User: The target is a DUF1659 domain-containing protein from an uncultured Phascolarctobacterium species, with this sequence: MAAEKTLIYRSVSLEVPYSTDGEGNPVCVNRSVGKVNPEATDDVLYEAVTKLATLMDKQPNKIIISEKHELAESL

The starting design is an 87-residue minibinder: GRKIKLWIEMEIPEDDEMMAEDARFLYRLLKDIDPNRSVALYIFPENSDEPIDLTGAKSAEEIKEKLREAAKNGYKYIIIEIIYDEN

Modelled complex:
């Protein structure tokens, strides 16, 4: 009996500078880019997301990948 | 030919400057012609199967006005569907 980990959710978000607080510190927001097909590779995602970023007024500091996996018995 | 699909959910901001920034981004995305990519832009209400289709928008100001109207009607998210052909 064996267990398998299956990717069931992958999303991308961008950390984008938004403003400066009253003390001069940068304030950033995270903008969800959204769900992506689990089959898309990191290289394809990076290319697509960086292309989207070129269309934004403010450039992101980071591209963040979030993943969830289901752990279940293999049959 | 494989197709790769991005399905993007963007929260509609309450801040007018952020709303204007998002409208400019969305309009640029619609006008960015790429033969390997198609883009559809919708506003999806939380409780409805009938999206508001923005794909035919003619200006960033048109998109911004639709976002403002959507926010007033309680809509929370914009859905962007991008399909790429990979060869």
């Amino acid at each position: 009996m064996a267990a398998e980990k299956t990717l069931i959710y992958r999303s991308v978000s961008l950390e984008v500078p938004y403003s400066t607080d009253g003390e001069g510190n940068p304030v950033c927001v995270n903008r969800s880019v959204g769900k992506v097909n689990p089959e898309a590779t990191d290289d394809v995602l990076y290319e697509a997301v960086t292309k989207l970023a070129t269309l934004m007024d403010k450039q992101p500091n980071k591209i963040i990948i979030s993943e969830k996996h289901e752990l279940a018995e293999s049959l | 030919g494989r197709k790769i699909k991005l399905w993007i959910e963007m929260e509609i901001p309450e801040d007018d400057e952020m709303m204007a920034e998002d409208a400019r981004f969305l309009y640029r995305l619609l006008k960015d012609i790429d033969p390997n990519r198609s883009v559809a832009l919708y506003i999806f209400p939380e409780n409805s199967d009938e999206p508001i289709d923005l794909t035919g928008a003619k200006s960033a100001e048109e998109i911004k006005e639709k976002l403002r109207e959507a926010a007033k009607n309680g809509y929370k998210y914009i859905i962007i569907e991008i399909i790429y052909d990979e060869n």

How does it sit?

Reply: The binder's first strand pairs with the target's strand at Lys35. Its first helix rests Phe25 and Leu29 against a hydrophobic helical patch formed by the target's Leu52, Leu55 and Met56, with salt bridges to the target's Arg31, Asp57 and Lys58 nearby. All structures and outcomes here are computed, and none is backed by experiment. Each candidate is compared with the working design, the best so far.

User: Would Phe25 to Met make the binder better?

Reply: Probably, yes. Met25 keeps the ring's contacts with the target's Leu55 and Met56 and adds Leu52, so a flexible hydrophobic chain may fit this patch more easily. The pose also shifts, and binder Trp7 pairs its backbone with the target's Asn37 instead of Lys35. This becomes the working design.

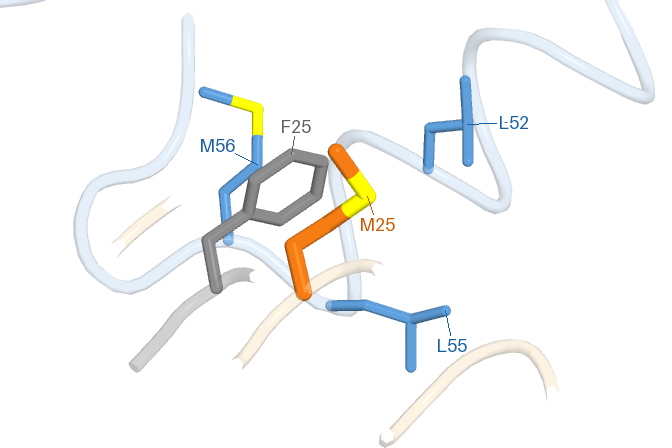
Phe25 to Met beside the target's Leu52, Leu55 and Met56, with the old side chain gray, the new one orange and target residues blue. In every panel, a dashed line is a polar contact in that particular model; the text counts only contacts that most of the models share.

User: If Ile8 to Trp and Asp22 to Gln were adopted, would they be worth keeping?

Reply: No, predicted binding declines sharply. Ile8, on the first strand, touches the target's Val36, while Trp8 also reaches Leu45, Ala48, Val49 and Leu52. In the binder's helix, Gln22 loses the salt bridge to the target's Arg31. Either the ring's bulk or the lost charge could be responsible.

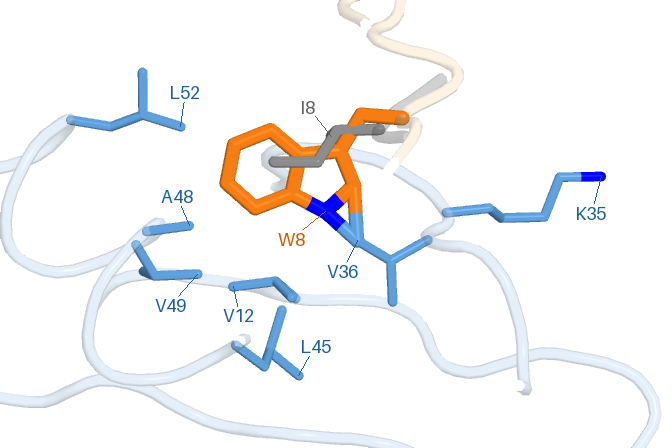
Ile8 to Trp, with target residues including Val36, Leu45 and Leu52.

User: Is binding better after Trp7 to Tyr and Met25 to Gln, or not?

Reply: It is predicted to be worse. Tyr7 retains the hydrogen bonds to the target's Asn37 but stops resting on Lys35 and Val36. Gln25 hydrogen-bonds to the target's Leu52 backbone, yet puts a polar amide against Leu55 and Met56. Both plausibly weaken hydrophobic packing.

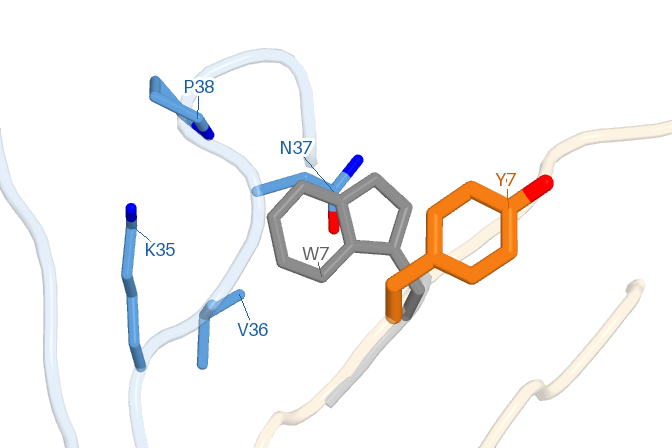
Trp7 to Tyr near the target's Lys35, Val36, Asn37 and Pro38.

User: Would Ile4 to Glu with Glu86 to Tyr improve the binder?

Reply: Probably, yes. On the first strand, Glu4 lies against the target's Val44 as Ile4 does. On the third, Tyr86 joins it there, whereas Glu86 has no stable contact. Covering that valine may help, though the substitutions aren't tested separately. Both enter the working design.

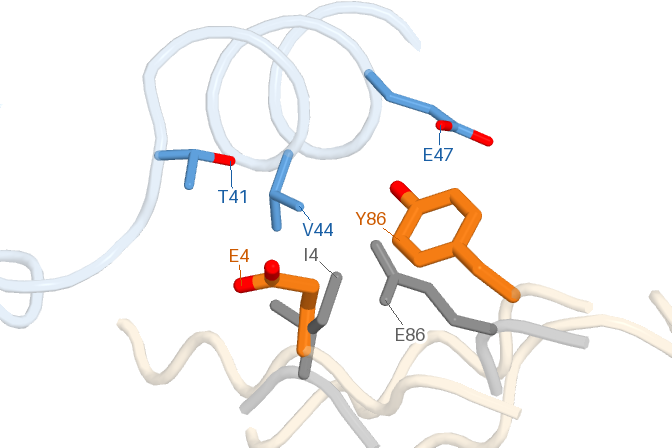
Ile4 to Glu and Glu86 to Tyr around the target's Thr41, Val44 and Glu47.

User: Would Glu9 to Gln and Leu29 to Lys be worth keeping?

Reply: No, modelled binding falls steeply. Gln9 preserves the backbone pairing with the target's Lys35 and adds packing there. Lys29 meets the same target residues as the leucine, Leu52 and Leu55, but brings a charge to a greasy surface. That is the likelier problem, although Gln9 may contribute.

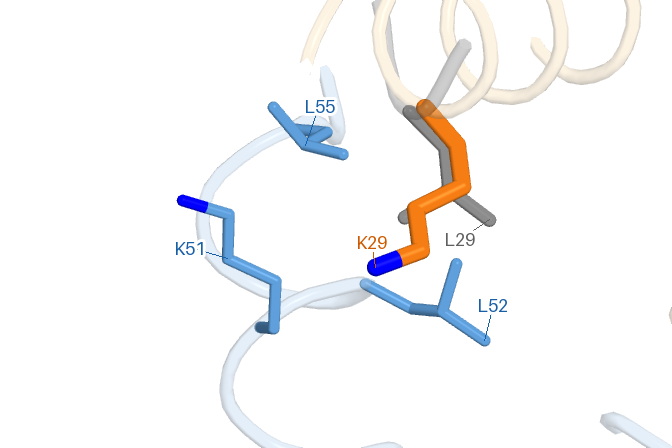
Leu29 to Lys beside the target's Lys51, Leu52 and Leu55.

User: Is binding better after Leu6 to Ile?

Reply: No, it is predicted to be about the same. Leu6, on the first strand, touches the target's Val36 and Leu45, and Ile6 adds Ala40, Val44 and Ala48. Meanwhile, binder Ile8 loses the target's Val36, so gains and losses may cancel. The working design keeps leucine.

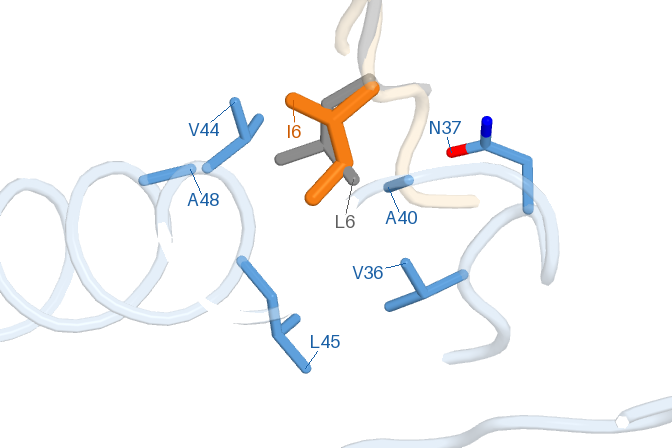
Leu6 to Ile among the target's Val36, Ala40, Val44, Leu45 and Ala48.

User: Would Ile8 to Trp and Asp22 to Gln help the present working design?

Reply: Probably not; it looks worse. Trp8 spreads beyond the target's Val36 to neighbors including Val12, Val49 and Leu52, and hydrogen-bonds to the Val33 backbone. Gln22 again gives up the bridge to the target's Arg31. Touching more residues does not guarantee a better prediction.

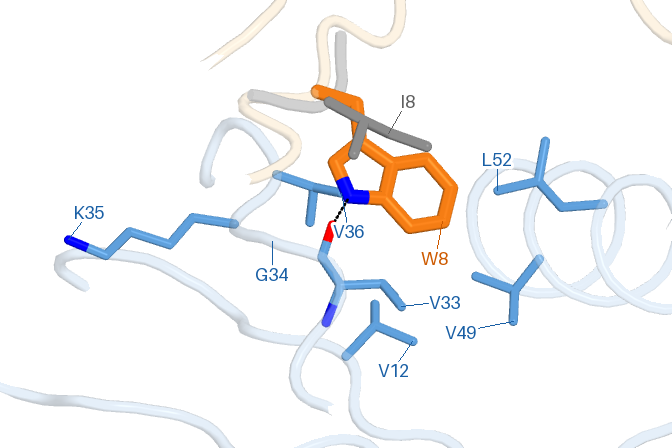
Ile8 to Trp, with target residues including Val12, Val33, Val36 and Leu52.

User: If Leu6 to His and Asp22 to Gly were adopted, would they be worth keeping?

Reply: No, predicted binding is far worse. No reliable pose emerges, so the new contacts are unknown. Histidine replaces a leucine that sits against the target's Val36 and Leu45 with a polar ring. Glycine removes the charge that pairs with the target's Arg31 and could loosen the binder's helix.

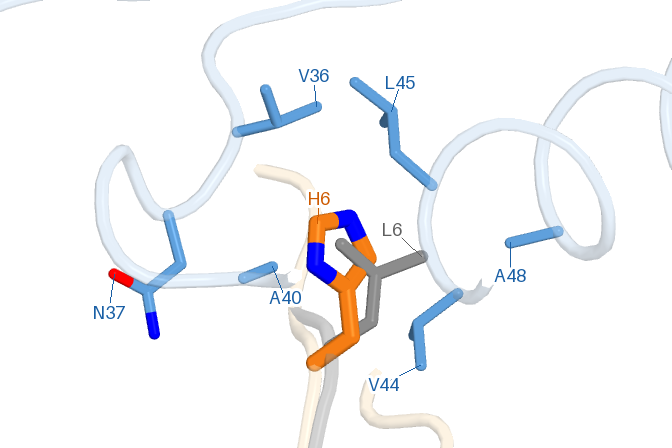
Leu6 to His, with target residues including Val36, Val44 and Leu45.

User: Is binding better after Met18 to Trp and Asp32 to Tyr, or not?

Reply: It is expected to be much worse. Trp18, in the binder's helix, leans on the target's Arg31 just as methionine does. Tyr32, in the following loop, still touches the target's Lys51 but cannot form aspartate's salt bridge. That loss may matter, as may accommodating two large rings.

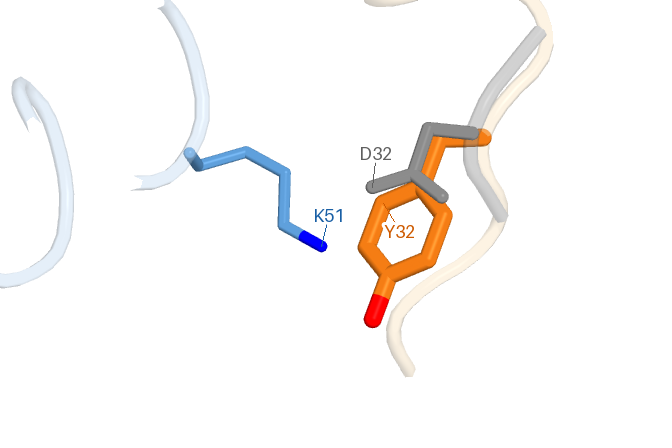
Asp32 to Tyr beside the target's Lys51.

User: Would Leu6 to Tyr with Leu29 to Thr make the binder better?

Reply: Probably not; it looks far worse. Tyr6 trades the target's Val36 and Leu45 for Val44, perhaps because the ring cannot fit where leucine does. The shorter Thr29 holds the target's Leu52 but loses Leu55. Hydrophobic packing thus thins at both strand and helix.

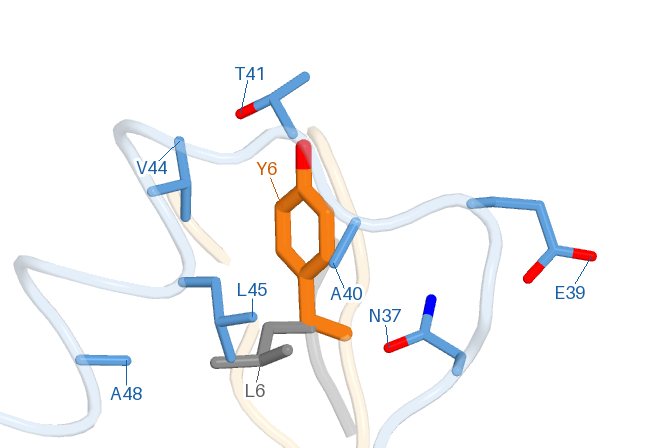
Leu6 to Tyr, with target residues including Ala40, Val44 and Leu45.

User: Would Leu6 to Asn alone be worth keeping?

Reply: No, computed binding declines. Asn6 also leaves the target's Val36 and Leu45 for Val44, and binder Trp7 loses a hydrogen bond to the target's Asn37. Asparagine is close to leucine in size, which suggests that its polarity is the drawback.

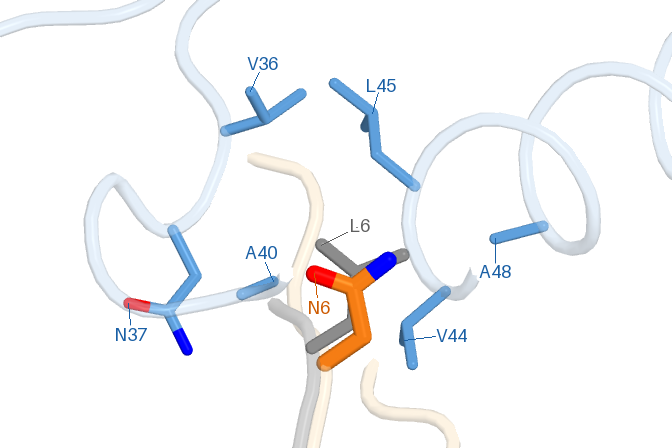
Leu6 to Asn, with target residues including Val36, Asn37, Val44 and Leu45.

User: Is binding better after Gly1 to Ser and Ile33 to Ala?

Reply: Better, yes, in the prediction. Neither loop position has a stable target contact before or after. Binder Glu21 no longer sits near the target's like-charged Asp57, which could help, but binder Arg24 loses its bridge to that same residue. The contacts don't clearly explain the gain. Both substitutions join the working design.

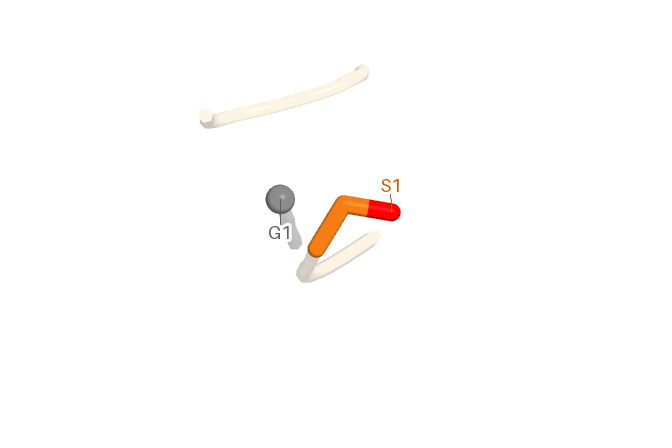
Gly1 to Ser, with no target residue close enough to be drawn.

User: Would Asp34 to Glu with Glu81 to His improve the binder?

Reply: Probably not; it looks worse. In the binder's loop, the longer Glu34 gains a salt bridge to the target's Lys51 but remains near the negative Glu47. Position 81, on the third strand, has no lasting contact either way. Binder Glu21 returns toward the target's Asp57, but the cause of the decline is unclear.

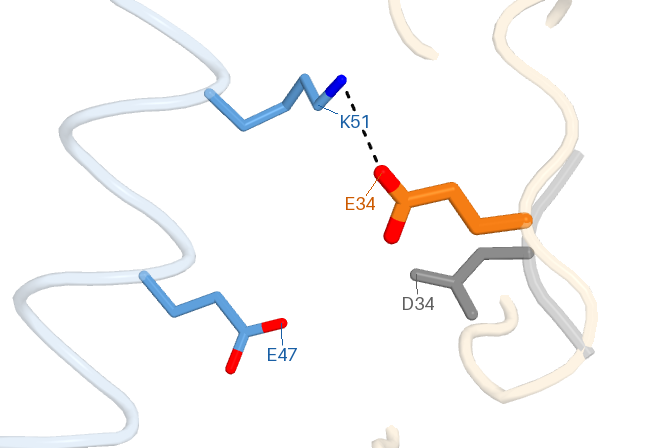
Asp34 to Glu near the target's Glu47 and Lys51.

User: If Leu6 to Ile and Pro35 to Ser were adopted, would they be worth keeping?

Reply: No, predicted binding drops. In this working design Leu6 touches only the target's Val44, and Ile6 adds Val36, Ala40, Leu45 and Ala48. Neither residue at binder position 35 engages the target. Since isoleucine alone looks neutral in the earlier candidate, losing proline's stiffness in the loop is a possible cause.

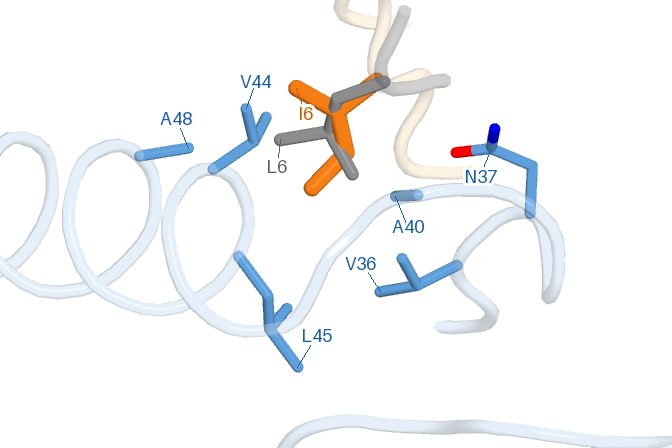
Leu6 to Ile amid the target's Val36, Ala40, Val44, Leu45 and Ala48.

User: Is binding better after Glu9 to Gln and Arg37 to Glu, or not?

Reply: It is modelled as worse. Gln9 keeps the backbone bond to the target's Lys35 but loses the packing. On the binder's second strand, Glu37 turns arginine's repulsion with the target's Lys51 into a salt bridge, yet sits near the target's Glu47. Binder Asp32 loses its own bridge to that lysine, so the acids may compete.

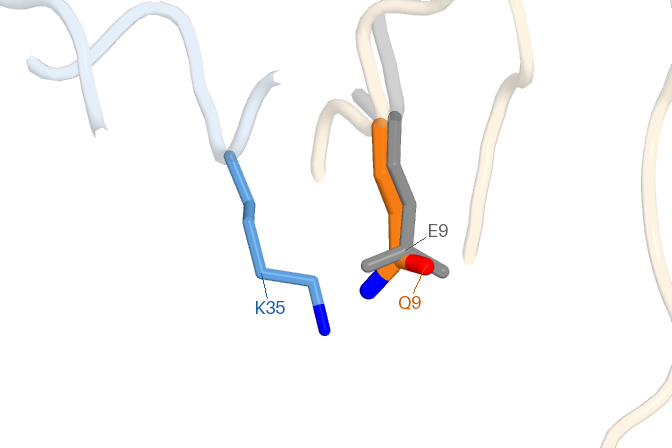
Glu9 to Gln beside the target's Lys35.

User: Would Asp32 to Asn make the binder better?

Reply: Probably not; it looks worse. Asn32 has nearly the same shape and still rests on the target's Lys51, but the salt bridge is gone. With no other substitution involved, this is good reason to infer that the negative charge matters.

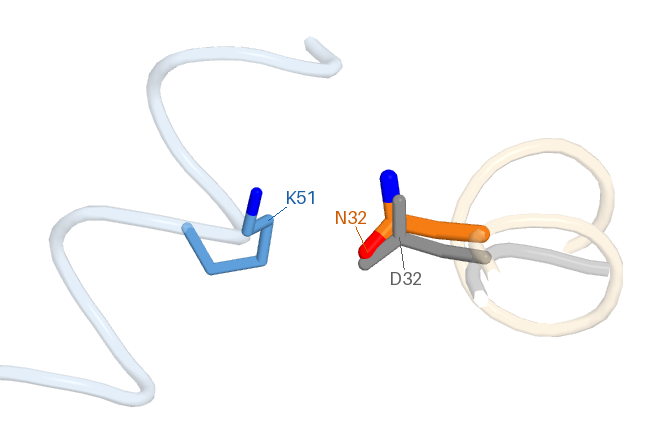
Asp32 to Asn next to the target's Lys51.

User: Would Leu6 to Ile together with Asp32 to Asn be worth keeping?

Reply: No, expected binding declines. Ile6 again extends from the target's Val44 to the surrounding hydrophobic residues, while Asn32 only grazes the target's Lys51. The broader packing apparently cannot make up for the missing salt bridge.

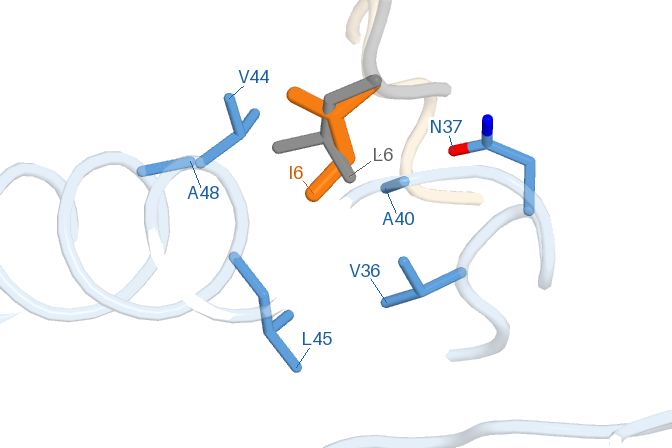
Leu6 to Ile, with target residues including Val36, Val44 and Ala48.

User: Is binding better after Leu6 to Ile and Arg37 to Glu?

Reply: No, it is predicted to be worse. Ile6 makes the same wider contacts. Binder Glu37 again bridges to the target's Lys51 while approaching Glu47, and binder Asp32 again loses the lysine. The repeat suggests that this charge reversal displaces a useful pairing. The working design stays as it is.

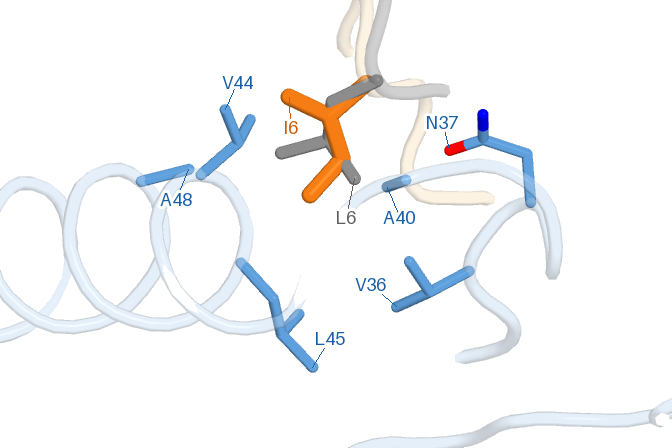
Leu6 to Ile, with target residues including Ala40, Val44 and Leu45.

User: Which design is best overall?

Reply: The one carrying Gly1 to Ser, Ile4 to Glu, Phe25 to Met, Ile33 to Ala and Glu86 to Tyr. It is predicted to bind far better than the start, with a confidently modelled interface: SRKEKLWIEMEIPEDDEMMAEDARMLYRLLKDADPNRSVALYIFPENSDEPIDLTGAKSAEEIKEKLREAAKNGYKYIIIEIIYDYN

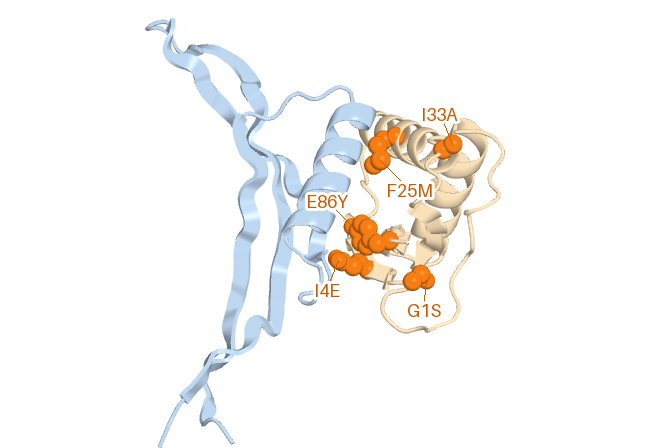
The whole final complex, with the target pale blue, the binder pale orange and side chains that differ from the start as orange spheres.

User: What does this target want from a binder?

Reply: The predictions favor a strand paired with the target's Lys35 and Asn37, here through the backbones of binder Glu9 and Trp7. Along that strand they favor medium aliphatic side chains, leucine or isoleucine at 6 and isoleucine at 8, toward the target's Val36 and Val44. Binder Glu4 and Tyr84 also cover that Val44, while Tyr86 has no stable contact in the final model.

On the binder's helix, they favor methionine at 25 and leucine at 29 against the target's Leu52, Leu55 and Met56. Beside these, binder Arg28 pairs with the target's Asp57, and binder Asp32 supplies a negative charge for the target's Lys51.

The clearest things to avoid, judging by single substitutions, are a polar residue like asparagine at binder position 6 and neutralizing Asp32. Rings at 6 or 8, polar residues at 25 or 29, losing Asp22 and extra acid near the target's Glu47 also look unfavorable, though that evidence comes only from paired substitutions.